# Design review: a helical minibinder against a DUF1659 domain protein

Leucine 55 of the target is the residue to know first. It sits near the end of a helix, a greasy side chain among small or polar neighbours (Ser51, Gly54, Ser56), and four residues of the starting binder rest on it. The target is a DUF1659 domain-containing protein from *Natronincola peptidivorans*. Its site also takes in that helix back to Ala44, a strand from Arg31 to Asn35, and the loop holding Met36 and Lys37.

The binder is a 77-residue minibinder: a short leading loop and three helices, the first two of which carry most of the contact. Everything said here about structure and binding comes from computational prediction; nothing has been measured. Each variant is compared with the incumbent, the best design so far.

Target sequence: MPVTKFNESKYASVRFITETDLNGNHKYSTRRVANMKPTATLTAMYNTAASVIGLSKFQAETVVGTEQYQIVES

Starting binder, the first incumbent: SNYFLRDFAEVANVLAEIAEDDDDSSKVFKKFMKAAKDVRKADSPAEVKKRLKKAADKVGKVNPKLGKALRKAAKQV

Predicted complex (target, then binder):
Amino acid sequence: MPVTKFNESKYASVRFITETDLNGNHKYSTRRVANMKPTATLTAMYNTAASVIGLSKFQAETVVGTEQYQIVES
Amino acid sequence: SNYFLRDFAEVANVLAEIAEDDDDSSKVFKKFMKAAKDVRKADSPAEVKKRLKKAADKVGKVNPKLGKALRKAAKQV
């Protein structure tokens, strides 16, 4: 009875820099920018996120990948 | 004033499909990034709508589905 992933989802988020004060301190806003297939490569996730960042006036600090799944016995 | 939060969900979903499945995805991404650069320079919702329509036309030549997504985004501005 193998233990497997079930209902796997994967998405990319971007942490945007939305303000920089006079002291150089940043304020951030994190947004989910792309739903990906569970089989998506890191390259596909990054290219998708970078394309969405291209529409934004805000600078992007980082791209974050998230994977979620249930662990089940099949 | 929070213009980076424009609803680009359908555009993002199409871009994800292209990145995952399209053999010639680099050409599409280059065309998209060039058009996106123009869109992000817009300083009003009306100008965003106009530039999204232009981007839809240009990008649609290399990927019709992405062009349709951009045009739908323009209608939502």

## Alanine 16 to tryptophan, with phenylalanine 32 to threonine

In the binder's first helix, Ala16 packs against the target's Met36. In its second helix, Phe32 covers the target's Ser51 and Leu55. This variant enlarges the first residue and shrinks the second.

The pair is predicted to be strongly deleterious, and the incumbent stays. The model finds no placement it trusts, so no new contacts can be read. Threonine offers much less greasy surface than phenylalanine, which may contribute, but the two effects cannot be separated.

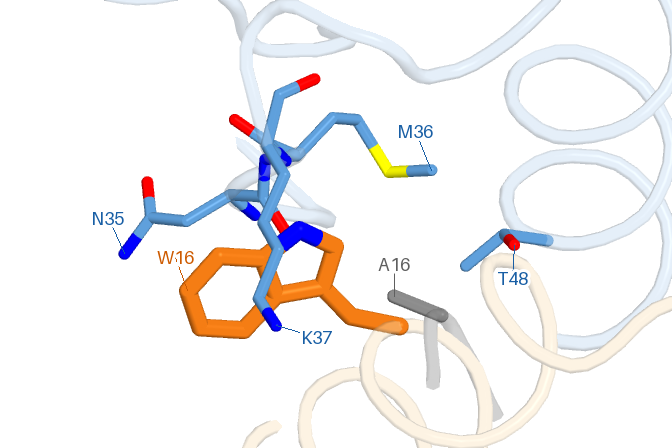
Binder substitution alanine 16 to tryptophan, old side chain gray and new one orange, with the target's Asn35, Met36, Lys37 and Thr48 in blue. Dashes in these pictures mark polar contacts in a single prediction; a bond that most other predictions lack is treated as absent in the text.

## Valine 39 to tyrosine, with arginine 40 to leucine

Both residues lie late in the binder's second helix. Val39 packs on the target's Leu55, while the Arg40 side chain hydrogen-bonds to the backbone of Gly54 and lies against Ser56.

The modelled interaction gets much weaker, and the incumbent is kept. Again no reliable pose emerges. Leucine cannot form arginine's hydrogen bond, a plausible part of the loss, though tyrosine 39 may matter as much.

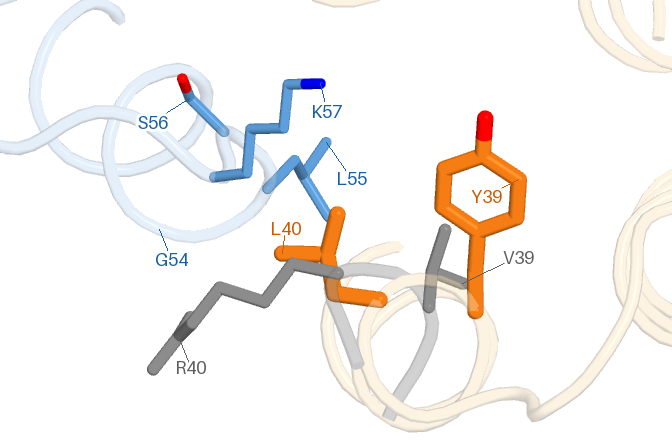
Binder substitutions arginine 40 to leucine and valine 39 to tyrosine, with the target's Gly54, Leu55, Ser56 and Lys57.

## Phenylalanine 29 to tryptophan

Phe29, in the binder's second helix, packs on the target's Asn47 and Ser51. Tryptophan keeps the aromatic character but is larger.

Alone, this substitution is predicted to be strongly deleterious; the incumbent does not change. The binder loses its confident placement. Since aromaticity is retained, the extra bulk is the likelier problem.

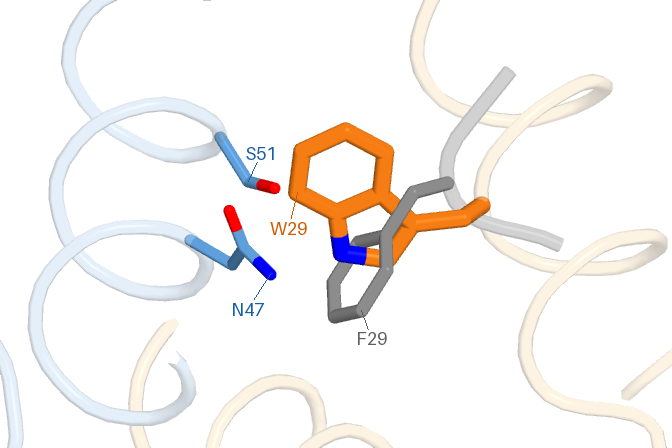
Binder substitution phenylalanine 29 to tryptophan, with the target's Asn47 and Ser51.

## Phenylalanine 4 to leucine, with glutamate 20 to proline

Phe4, in the binder's leading loop, touches the target's Phe16, Ser56 and Phe58. Glu20, in the first helix, packs on Met36, Lys37 and Ala40, and its side chain hydrogen-bonds to the backbone of Lys37.

This variant is predicted to be strongly deleterious and is set aside. No trustworthy interface remains to inspect. Proline tends to disrupt helices and cannot replace glutamate's side-chain hydrogen bond, so it is a reasonable suspect, but leucine 4 is not cleared.

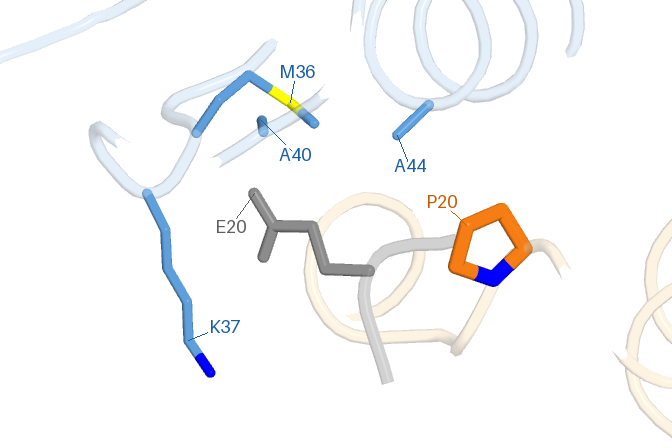
Binder substitution glutamate 20 to proline, the variant laid onto the earlier design's pose, with the target's Met36, Lys37, Ala40 and Ala44.

## Phenylalanine 29 to tyrosine

Here the same Phe29, resting on the target's Asn47 and Ser51, gains only a hydroxyl group.

The substitution is predicted to be deleterious, less severely than tryptophan, and the incumbent remains. Tyrosine still packs on Asn47 and Ser51, but the binder's Met33 loses its contact with Gly54. The added polar group may sit poorly where a plain aromatic ring fits.

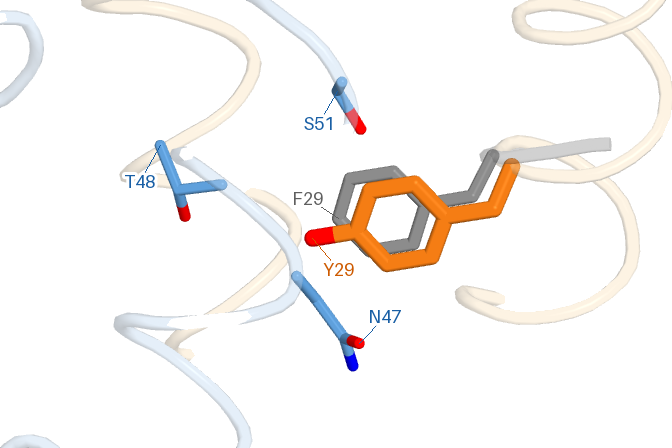
Binder substitution phenylalanine 29 to tyrosine, with the target's Asn47, Thr48 and Ser51.

## Alanine 12 to serine, with alanine 16 to proline

Ala12, in the binder's first helix, only grazes the target's Val33, Ala34, Thr48 and Val52. One helical turn later, Ala16 packs on Met36.

Together the substitutions are predicted to be strongly deleterious, and neither is carried forward. The pose is no longer dependable. Proline within a helix is a likely liability, although this variant does not isolate it from serine 12.

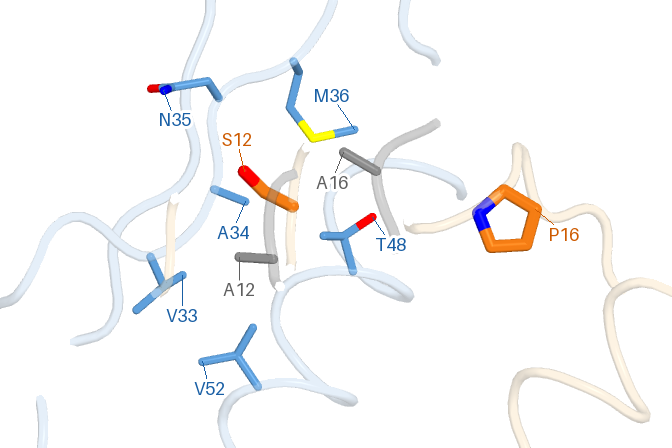
Binder substitutions alanine 12 to serine and alanine 16 to proline, the variant laid onto the earlier design's pose, with the target's Val33, Ala34, Asn35, Met36, Thr48 and Val52.

## Alanine 16 to isoleucine, with glutamate 20 to proline

Ala16 meets the target's Met36. Glu20 covers Met36, Lys37 and Ala40 and hydrogen-bonds through its side chain to the Lys37 backbone.

The modelled interaction weakens greatly, leaving the starting design as incumbent. There is no confident arrangement from which to read contacts. Proline 20 has now appeared in two failed pairs, which fits a helix-breaking penalty, but isoleucine's added bulk could also contribute.

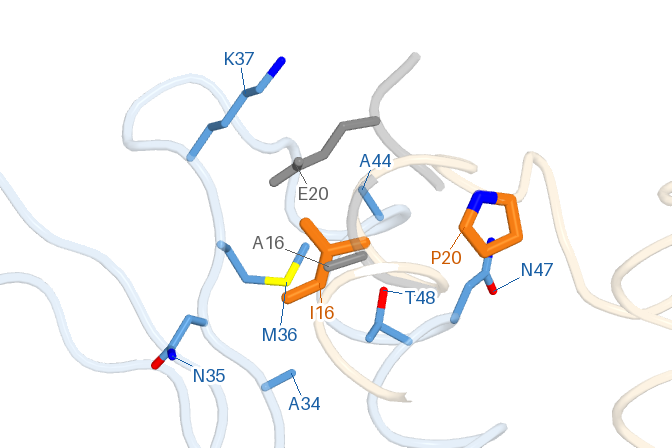
Binder substitutions alanine 16 to isoleucine and glutamate 20 to proline, the variant laid onto the earlier design's pose, with the target's Ala34, Asn35, Met36, Lys37, Ala44, Asn47 and Thr48.

## Phenylalanine 8 to asparagine, with phenylalanine 32 to tyrosine

Phe8, in the binder's leading loop, packs on the target's Leu55. Phe32 approaches the same leucine from the second helix and also touches Ser51.

The pair is predicted to be deleterious, so the incumbent holds. Asparagine 8 has no steady target contact. Tyrosine 32 keeps both of phenylalanine's contacts and adds a side-chain hydrogen bond to the Ser51 backbone, while the binder's Ala42 loses its own backbone hydrogen bond to Lys57. Replacing a greasy ring with polar asparagine beside Leu55 probably costs something, but the pair does not settle how much.

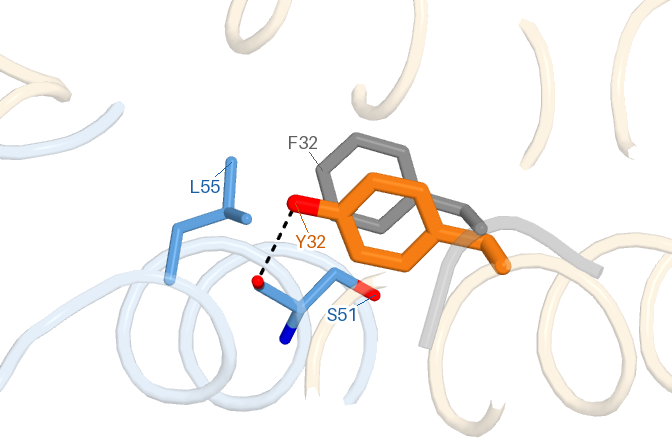
Binder substitution phenylalanine 32 to tyrosine, with the target's Ser51 and Leu55.

## Arginine 40 to glutamate

Arg40 hydrogen-bonds through its side chain to the target's Gly54 backbone and packs on Ser56. This substitution reverses its charge.

It is predicted to be deleterious, and arginine stays. Glutamate only brushes Gly54 and Ser56, and the binder's Met33 loses Gly54. A shorter, negatively charged side chain appears unable to replace arginine's reach and hydrogen bond.

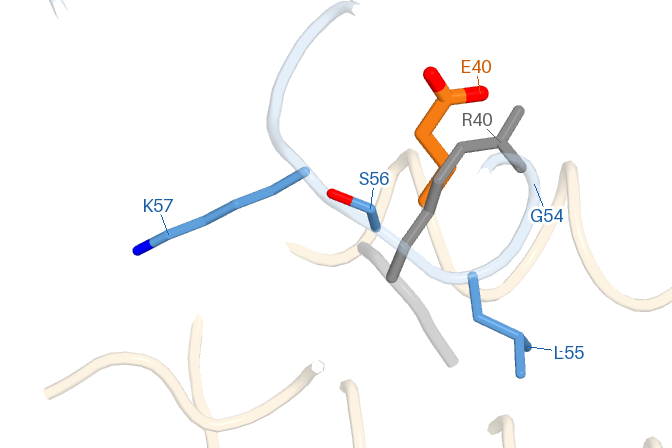
Binder substitution arginine 40 to glutamate, with the target's Gly54, Leu55, Ser56 and Lys57.

## Tyrosine 3 to glycine, with glutamate 20 to glutamine

Tyr3, in the leading loop, packs on the target's Lys57. Glu20 sits over Met36, Lys37 and Ala40, with its side-chain hydrogen bond to the Lys37 backbone. One substitution removes a side chain; the other removes a charge.

The pair is predicted to be beneficial and becomes the new incumbent. Glycine 3 makes no steady contact, whereas glutamine 20 keeps every contact glutamate had. The contacts do not explain the gain, nor show which substitution provides it.

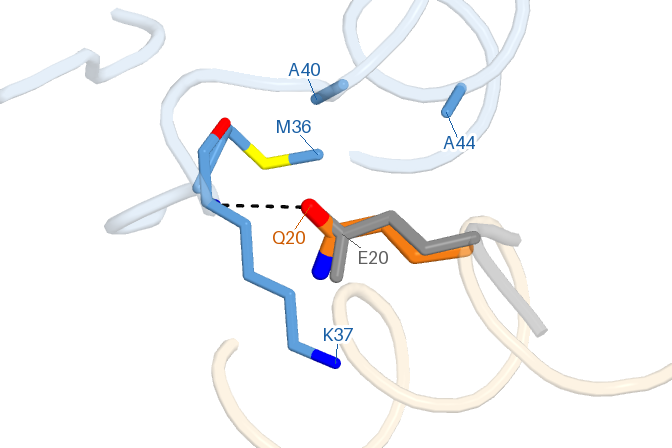
Binder substitution glutamate 20 to glutamine, with the target's Met36, Lys37, Ala40 and Ala44.

## Alanine 9 to leucine

Ala9 stands at the start of the binder's first helix and has no steady contact with the target in the incumbent. Leucine would add greasy surface there.

The substitution is predicted to be strongly deleterious and is not kept. No reliable pose results. Perhaps this background has no room for the larger side chain, but without a pose that remains a guess.

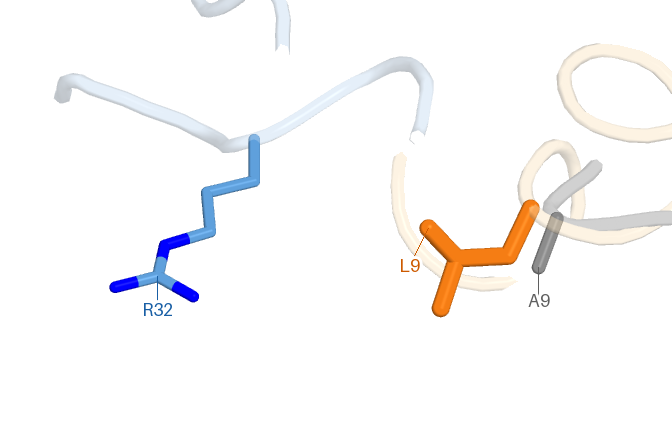
Binder substitution alanine 9 to leucine, with the target's Arg32.

## Alanine 12 to glycine, with lysine 58 to arginine

Ala12 lightly touches the target's Val33, Thr48 and Val52. Lys58, in the binder's third helix, makes no steady contact.

The modelled interaction gets stronger, and both substitutions join the incumbent. Glycine 12 still touches only lightly, now reaching Ala34 too, and arginine 58 remains clear of the target. Elsewhere, the binder's Leu5 gains Phe16 and Phe58, and Asn13 gains a side-chain hydrogen bond to the Asn35 backbone. Smaller glycine may permit a closer fit, but its share of the gain is not isolated.

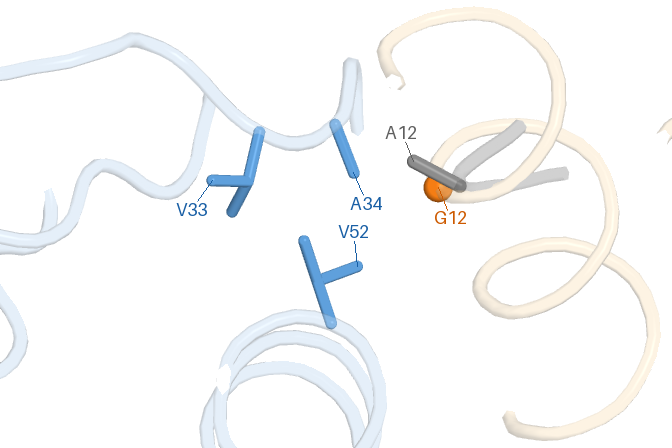
Binder substitution alanine 12 to glycine, with the target's Val33, Ala34 and Val52.

## Glutamine 20 to glutamate

This variant restores the starting residue at position 20. Gln20 packs on the target's Met36, Lys37 and Ala40 and hydrogen-bonds through its side chain to the Lys37 backbone.

The substitution is predicted to be neutral, and the incumbent retains glutamine. Glutamate reproduces all those contacts, though the binder's Arg40 loses Leu55. The two side chains are similar in size and both polar, which probably explains their interchangeability here.

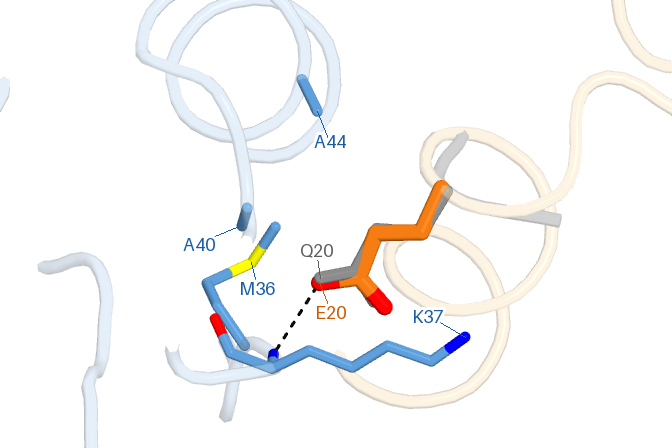
Binder substitution glutamine 20 to glutamate, with the target's Met36, Lys37, Ala40 and Ala44.

## Methionine 33 to asparagine

Met33, in the binder's second helix, packs on the target's Ser51. Asparagine is smaller and polar.

It is predicted to be beneficial by itself and enters the incumbent. Asparagine hydrogen-bonds to Ser51; the binder's Phe29 gains Thr48 and Arg40 gains Gly54, while Leu15 gives up Ser51. A polar partner for a polar serine is the likely advantage.

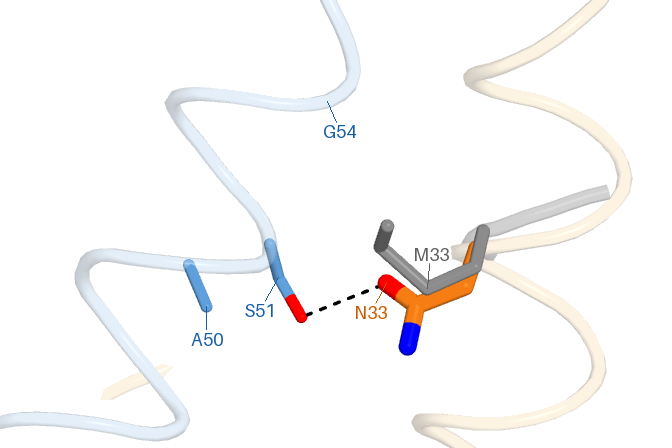
Binder substitution methionine 33 to asparagine, with the target's Ala50, Ser51 and Gly54.

## Alanine 19 to methionine, with aspartate 43 to tyrosine

Ala19, in the first helix, packs on the target's Ala44. Asp43, in the loop after the second helix, forms a salt bridge with Lys57.

The pair is predicted to be deleterious, and the incumbent stands. Methionine reaches Asn47 as well as Ala44, but the binder's Phe29 loses Asn47 and Thr48. Tyrosine 43 barely meets Lys57, while Asn2 picks up Phe58. Loss of the opposite-charge pairing may hurt, though methionine's part remains open.

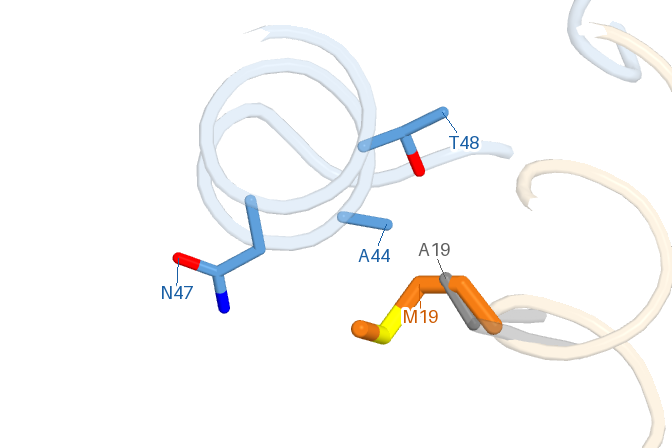
Binder substitution alanine 19 to methionine, with the target's Ala44, Asn47 and Thr48.

## Phenylalanine 8 to methionine

Phe8 rests on the target's Leu55. Methionine is also greasy, but flexible and not aromatic.

The substitution is predicted to be deleterious, so phenylalanine remains. Methionine still packs on Leu55, but the binder's Ala36 loses Gly54. Greasiness alone seems insufficient; the aromatic ring probably fills this place better.

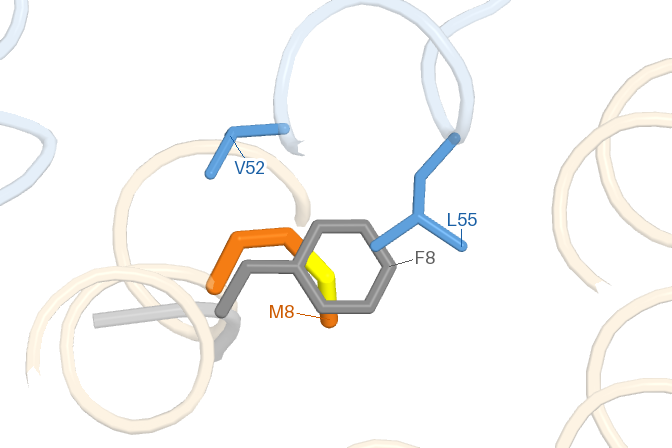
Binder substitution phenylalanine 8 to methionine, with the target's Val52 and Leu55.

## Phenylalanine 32 to tyrosine

Tested singly in the current incumbent, this substitution adds a hydroxyl to the ring that covers the target's Ser51 and Leu55.

It is predicted to be strongly deleterious, and the incumbent is unchanged. Tyrosine retains both contacts and hydrogen-bonds to the Ser51 backbone. The binder's Phe4, Leu15 and Leu70 gain Phe58, Ser51 and Leu55 respectively, but Phe29 loses Asn47 and Thr48, and Asn33 loses its hydrogen bond to Ser51. The added polar group probably disturbs neighbours more than its own hydrogen bond repays.

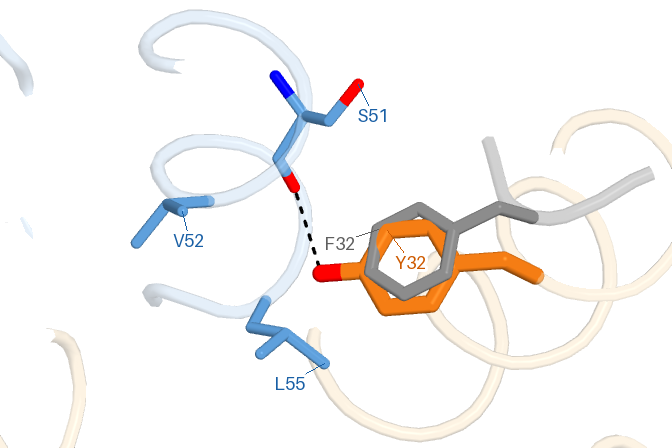
Binder substitution phenylalanine 32 to tyrosine, with the target's Ser51, Val52 and Leu55.

## Alanine 16 to tyrosine

Ala16 packs on the target's Met36, and this variant tests a large aromatic residue there without a companion substitution.

It is predicted to be deleterious; alanine is retained. Tyrosine packs on Met36 and Ala40, while Phe4 gains Phe58 and Phe8 gains Val52. Against that, the binder's Ala19 loses Ala44, and Gln20 loses Met36 and its hydrogen bond to the Lys37 backbone. Tyrosine's bulk likely displaces better-placed neighbours.

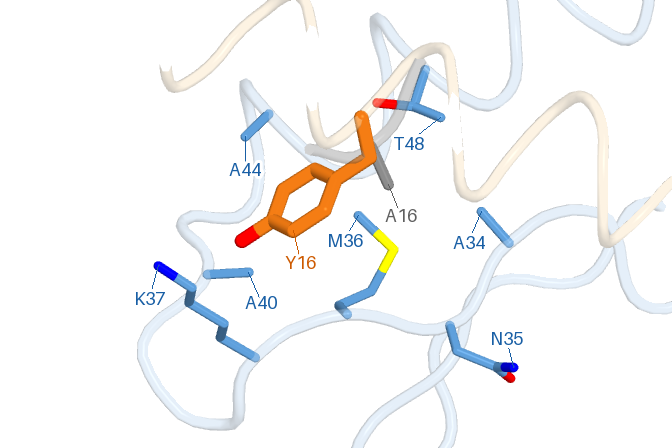
Binder substitution alanine 16 to tyrosine, with the target's Ala34, Asn35, Met36, Lys37, Ala40, Ala44 and Thr48.

## Alanine 9 to leucine, in the current background

The incumbent now carries glycine 12, arginine 58 and asparagine 33, and its Ala9 lightly touches the target's Val33. The same leucine substitution is made in this altered setting.

Here it is predicted to be beneficial and is carried forward. Leucine packs on Arg32, Val33 and Ala34, and the binder's Gln20 gains Ala40. More greasy surface against the strand likely helps once the pose accommodates it; which earlier change makes that possible is unresolved.

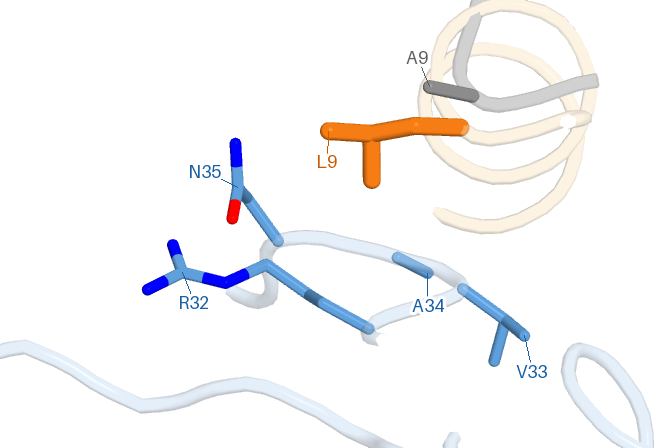
Binder substitution alanine 9 to leucine, with the target's Arg32, Val33, Ala34 and Asn35.

## The best design

The last incumbent is the overall best, with a confident modelled interface and a large predicted improvement over the start. It combines glycine 3, leucine 9, glycine 12, glutamine 20, asparagine 33 and arginine 58.

Final binder sequence: SNGFLRDFLEVGNVLAEIAQDDDDSSKVFKKFNKAAKDVRKADSPAEVKKRLKKAADRVGKVNPKLGKALRKAAKQV

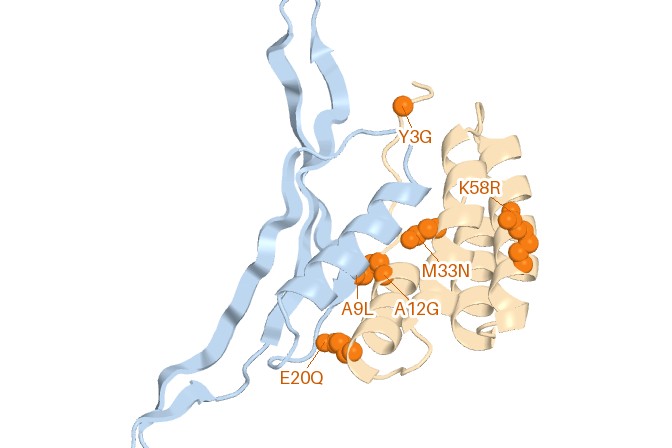
The whole final complex, target pale blue and binder pale orange, with side chains that differ from the start shown as orange spheres.

## What this target wants from a binder

The predictions favor an aromatic, greasy core over the target's helix. Keep phenylalanine at binder positions 8, 29 and 32, around Asn47, Ser51 and Leu55. Tyrosine is disfavored at 29 and 32 despite preserving their direct contacts, tryptophan is worse still at 29, and methionine falls short at 8.

Around that core, polarity needs to be specific. Asparagine 33 suits Ser51, and arginine 40 suits the Gly54 to Lys57 stretch, where glutamate does poorly. At position 20, glutamine and glutamate look equivalent beside Met36 and Lys37. Asp21 forms a salt bridge with Lys37 that is worth preserving, though no variant tests it.

Where the first helix runs close to the target, small residues are the safer choice. Alanine 16 is preferred to tyrosine, and the larger residues tried there in pairs also fail. Alanine 19 is best left alone, though its only test is paired. Glycine 12 belongs to a helpful pair, without proof that it is the cause. Leucine 9 is favored against Arg32, Val33 and Ala34, but only in the later background, so it merits retesting whenever its surroundings change.

Avoid proline at positions 16 and 20: every variant containing it fails badly, albeit always with a companion substitution. Above all, judge a substitution by what its neighbours keep, since several side chains here hold their own contacts while the predicted interface weakens around them.